# Design review: a minibinder against a Permianibacter receiver domain

The target was a response regulator receiver domain-containing protein from Permianibacter.

Target sequence: MLAPRILVLDDEPIIRMSLAAYLEDEGYQVLEAATAEHALQLLDQHDIALAIVDIRLPGIDGAEFIRYACNKDAALKFIIHTGSMEFRLDESLRRLGLRTSDIFCKPVKDLSGLAASIGQRLVYNVQFA

Starting design, 93 residues: MKKRLYIDIYSIEAVEGESNFKFKLELSFYMDVDESTSDDEVIEKIMEARPELFDEDDGFYFYILKDRKKNRLYVNVYRTDNSPFKFIRVKLV

The binder laid its strands across the target helix running from P13 to E26. Binder I12, F21, F23, Y78 and P84 gathered around target P13, I14 and M17, while binder Y74, F87 and R89 covered the stretch from target S18 to D25. The binder's third strand and the following loop reached target D110, L111 and S112.

All structures and outcomes here were computed, and none was confirmed by experiment. Each round was compared with the reference, the best design up to that point.

## The face of the target helix

Round 1 made the swap Y74V in the binder's fourth strand, where tyrosine touched target Y22, D25 and L111 and hydrogen-bonded to D25. The modelled interface deteriorated, and Y74 stayed. The variant could not be placed reliably on the target; valine probably lacked the reach to bridge these residues.

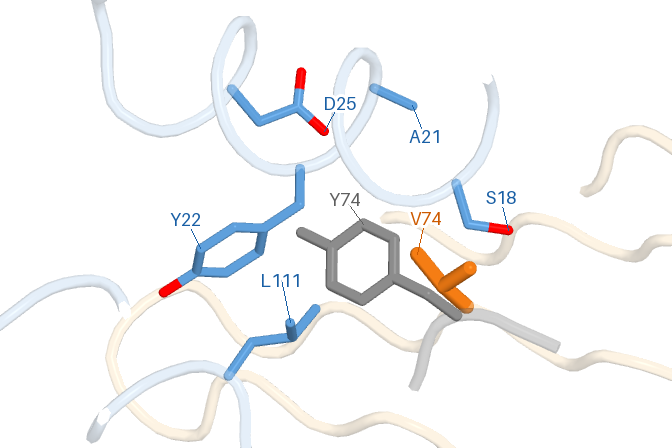
Y74V is shown beside target S18, A21, Y22, D25 and L111, with the old side chain gray, the new one orange and target residues blue. These views use one predicted model apiece and draw its polar contacts as dashes; a bond that most other predictions lack is treated as absent in the text.

Round 2 tried F23E on the second strand, replacing a ring that rested against target M17. The predicted effect was neutral, leaving the reference unchanged. Glutamate still touched M17, although binder F21 no longer did. A ring at position 23 was apparently dispensable in this design.

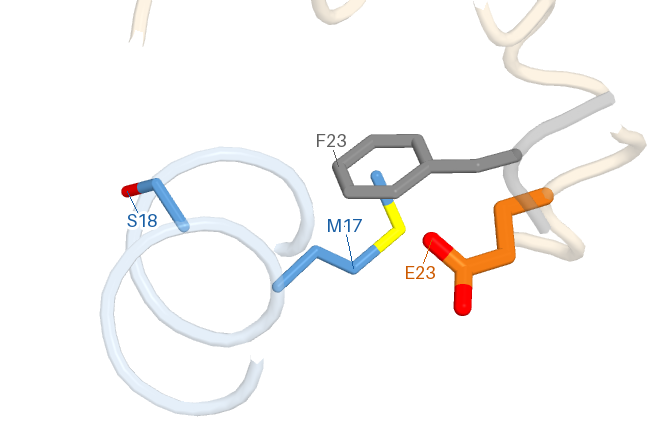
F23E is shown with target M17 and S18.

In round 3, F87I changed a fifth-strand residue lying over target S18 and A21. The swap was computed to be unfavorable and was dropped. No dependable pose emerged, but a flat ring may cover these small residues better than a branched side chain.

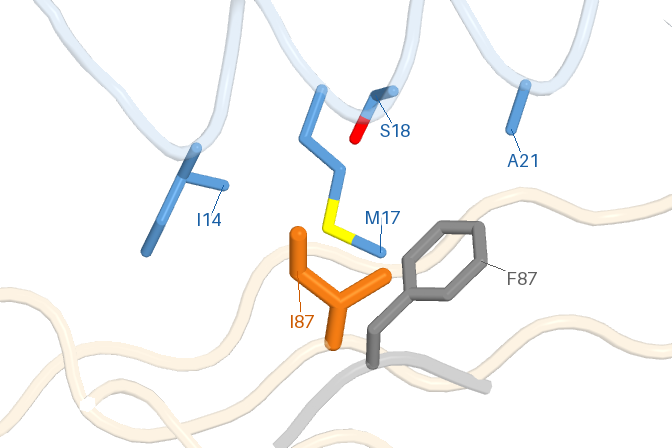
F87I appears beside target I14, M17, S18 and A21.

## The backbone contact at target L111

Round 4 introduced K66Q in the third strand, whose backbone hydrogen-bonded to that of target L111. It was predicted to be tolerated but was not adopted. Glutamine kept that bond and added another to the backbone of target K109. Main-chain bonding plausibly made side-chain identity less important.

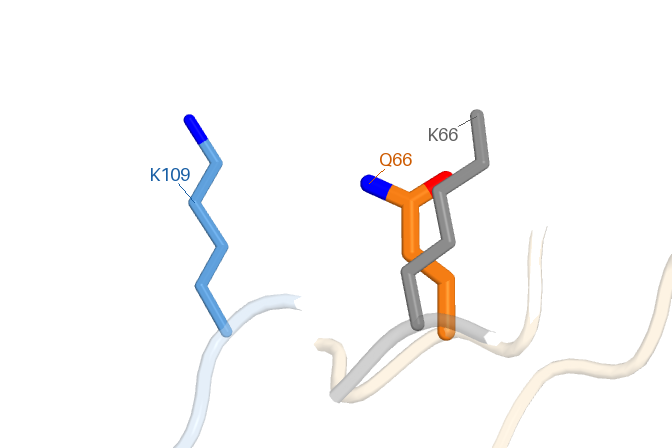
K66Q is drawn with target K109.

## The nonpolar surfaces around target M17 and P107

Round 5 tested Y10W in the first strand, where tyrosine had no consistent target contact. The modelled interface improved, and W10 entered the reference. Tryptophan reached target M17, as did binder F87, while binder Y74 gained target A21 and binder D67 lost target S112. The larger ring may have helped enclose the methionine.

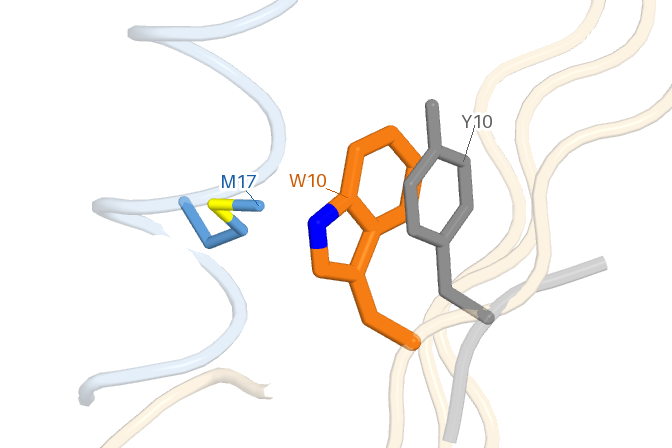
Y10W is shown next to target M17.

Round 6 made the swap F23W, at a ring that by then touched target P13 and M17. The predicted effect was strongly positive, and the swap was carried forward. Tryptophan lay against target I14 and M17, while binder I12 moved from target I14 to P13. This rearrangement perhaps filled the nonpolar patch more snugly, given the neighbors present at the time.

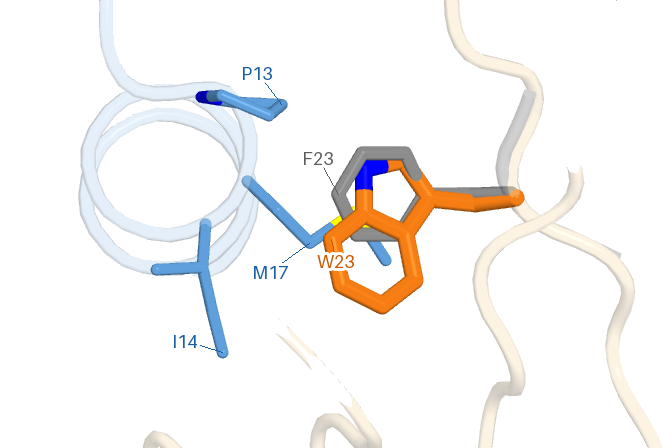
F23W appears with target P13, I14 and M17.

In round 7, F21A removed a binder loop ring that touched target P13. This was computed to be favorable and became the reference. Alanine retained the P13 contact, so the contacts did not explain the gain; reduced crowding was one possibility.

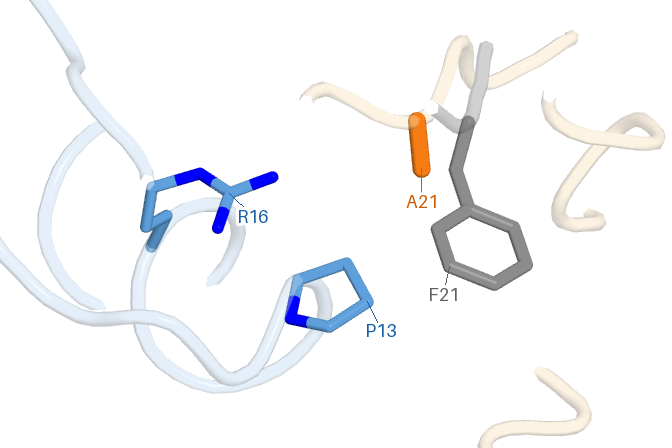
Binder F21A is shown near target P13 and R16.

Round 8 paired Y63I in the third strand with K69V in the following loop; neither old residue had a persistent target contact. The pair was predicted to be advantageous, and both were kept. Binder I63 met target P107, whereas V69 still had no regular partner. Nonpolar contact with the proline was a plausible contributor, but neither swap was tested alone.

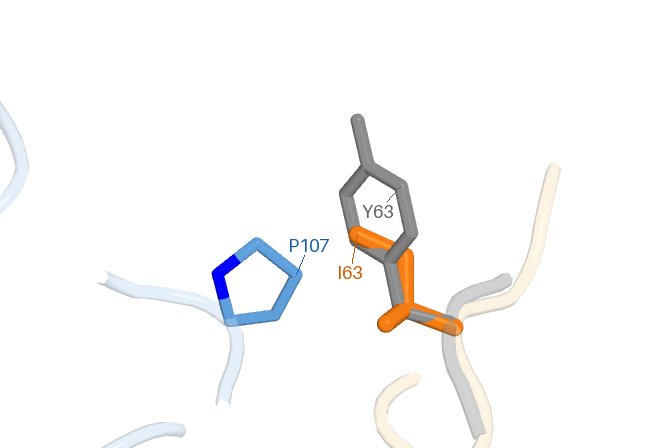
Y63I is drawn beside target P107.

Round 9 tried W10V, shrinking the side chain that lay on target M17. The predicted effect was negative, so tryptophan remained. Valine still touched M17, but binder W23 lost target I14, and binder I12 slipped from target P13 back to I14. A large ring at position 10 seemed to support the surrounding packing.

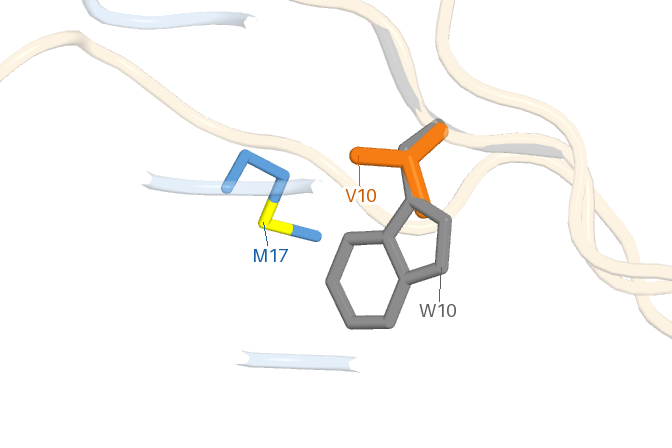
W10V is shown with target M17.

Round 10 restored the original tyrosine through W10Y, again at the contact with target M17. The modelled interface was essentially unchanged, and the reference kept W10. Tyrosine now reached M17, unlike in the starting design, which may explain why tryptophan's earlier advantage had faded.

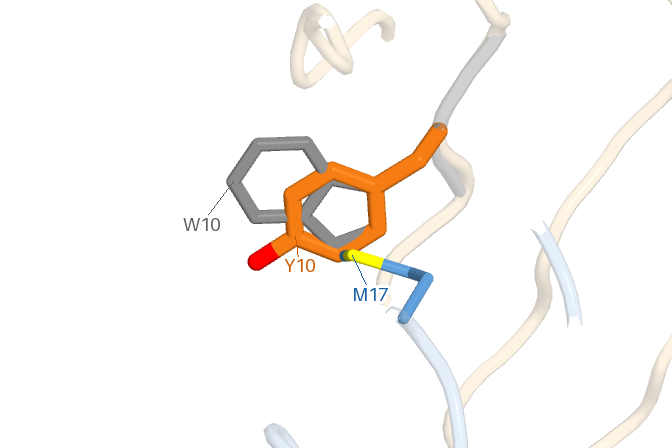
W10Y appears against target M17.

## Along the helix, from target D25 to P13

In round 11, R89E reversed the charge of a fifth-strand residue that lay against target D25 and formed a salt bridge with it. The swap was predicted to be severely damaging and was discarded. No reliable binding arrangement was found, probably because attraction to D25 had become repulsion.

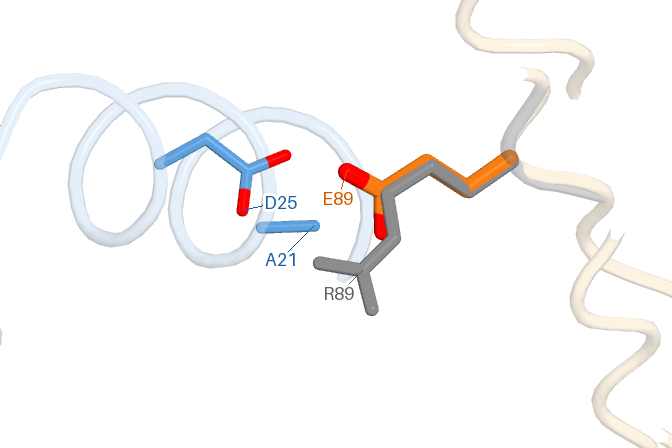
R89E, laid onto the earlier design's pose, is shown with target A21 and D25.

Round 12 tested the reversion W23F, where tryptophan touched target I14 and M17. It was computed to be neutral, and W23 stayed. Phenylalanine covered target P13, I14 and M17, while binder I12 lost P13. Tryptophan's large earlier benefit thus appeared to depend on context: after the intervening swaps, the smaller ring could reach I14 too.

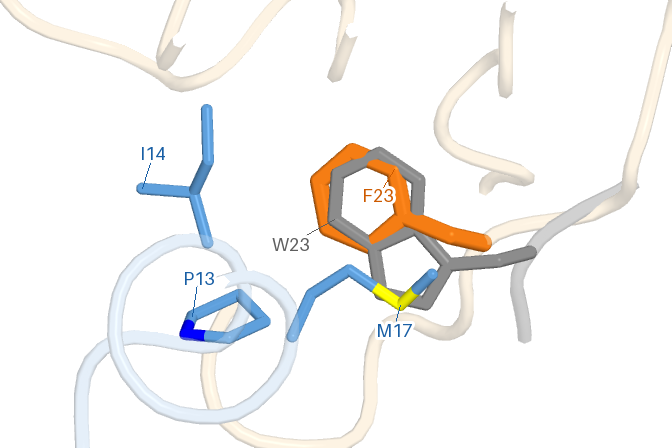
W23F is drawn with target P13, I14 and M17.

Round 13 combined W10L and F87Q. Both old rings touched target M17, and F87 also covered target S18 and A21. The modelled interface deteriorated sharply, and neither swap was retained. Binder L10 lost steady contact, and Q87 exchanged the ring's packing for a hydrogen bond to S18. Despite some new contacts elsewhere, binder I12 and A21 left target P13, and binder R68 lost its salt bridge to target D110. Reduced aromatic cover was a likely cause, though the swaps' shares could not be separated.

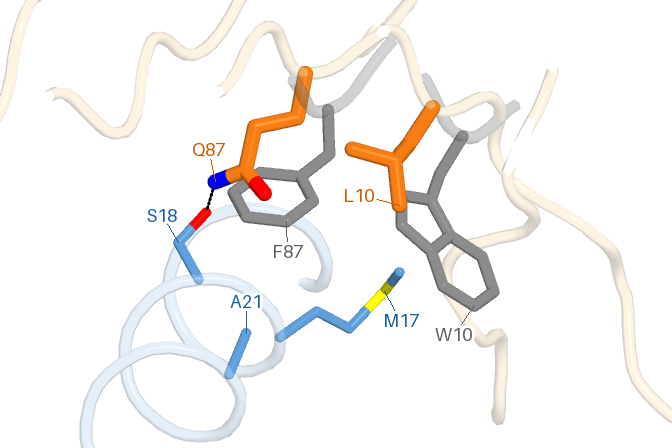
W10L and F87Q are shown with target M17, S18 and A21.

## The binder loops and the surface around target Y22

Round 14 made two loop swaps, E18Q and K70R. Binder E18 only grazed target R16 and A34, while K70 formed a salt bridge with target E26. The pair was predicted to be tolerated, without displacing the reference. Q18 had no lasting contact and R70 preserved the bridge, suggesting that either positive side chain could serve.

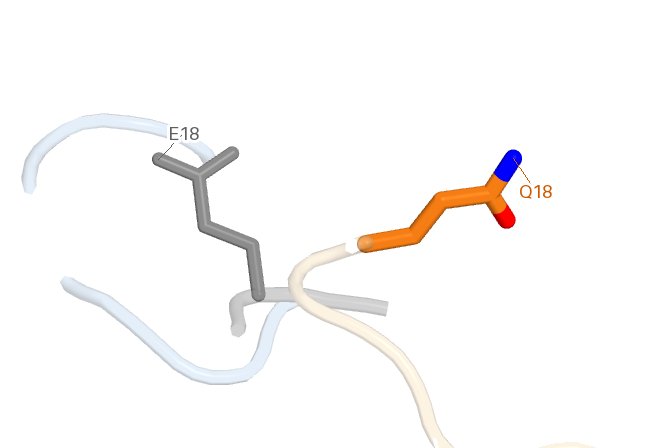
E18Q is shown with the old binder laid onto the new pose and no target residue near enough to draw.

Round 15 introduced D67R in the third strand, where aspartate touched target Y22 and sat near the similarly charged target E26. The predicted effect was strongly negative, and D67 stayed. The pose shifted, with arginine touching target L111 and hydrogen-bonding to target S18 and the V108 backbone. Binder I63 lost target P107, binder L65 traded target L111 for P107, and binder K66 lost its backbone bond to target K109. Accommodating the long side chain apparently cost more than any relief of repulsion returned.

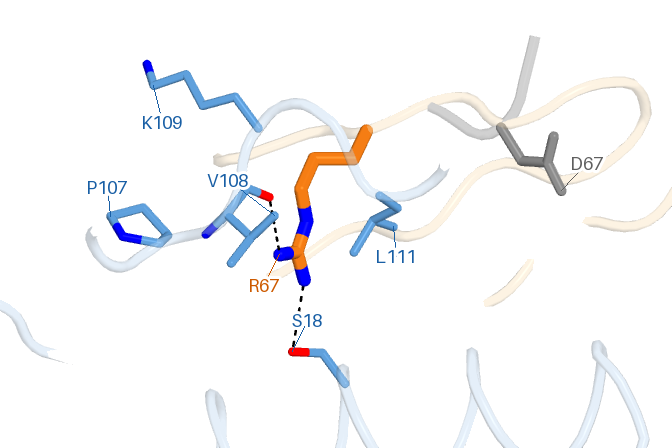
D67R is shown with target S18, P107, V108, K109 and L111, the old binder laid onto the new pose.

In round 16, Y74F removed the hydroxyl from a ring that touched target A21, Y22, D25 and L111 and hydrogen-bonded to D25. This was computed to be unfavorable and was not kept. Phenylalanine lost D25 but held the other contacts, and binder R72 gained a salt bridge to target E26. Together with Y74V, this suggested that the hydroxyl's bond to D25 mattered.

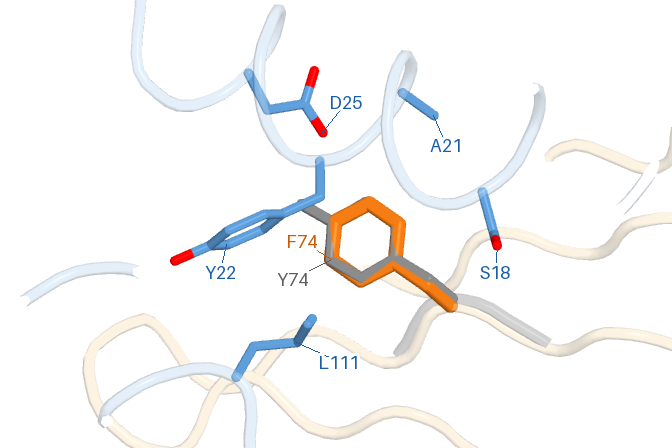
Y74F appears with target S18, A21, Y22, D25 and L111.

## The whole interface

The best design came from round 8 and carried Y10W, F21A, F23W, Y63I and K69V. Its interface was confidently modelled and greatly improved over the start.

Final sequence: MKKRLYIDIWSIEAVEGESNAKWKLELSFYMDVDESTSDDEVIEKIMEARPELFDEDDGFYFIILKDRVKNRLYVNVYRTDNSPFKFIRVKLV

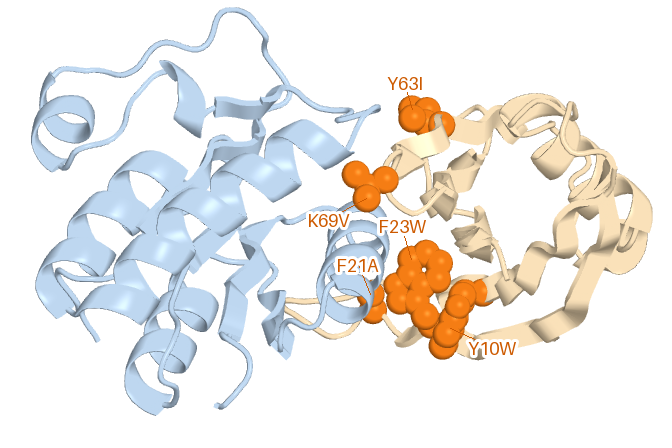
The final complex shows the target in pale blue and the binder in pale orange, with side chains that differ from the start as orange spheres.

The predictions favored aromatic cover over the target helix: tryptophan or tyrosine at binder position 10 against target M17, and phenylalanine at 87 over target M17, S18 and A21. Binder position 23 accepted tryptophan or phenylalanine in the final context, and alanine was preferred to phenylalanine at binder position 21. Binder I63 and V69 were supported only as a pair.

At the helix's acidic end, the predictions favored binder Y74 with its hydroxyl and a positive R89, both facing target D25, while lysine or arginine at binder position 70 suited target E26. They argued against valine at binder position 10, replacing the ring at 87, an acid at 89 and arginine at 67, which disturbed the third strand's contacts with target P107 through L111.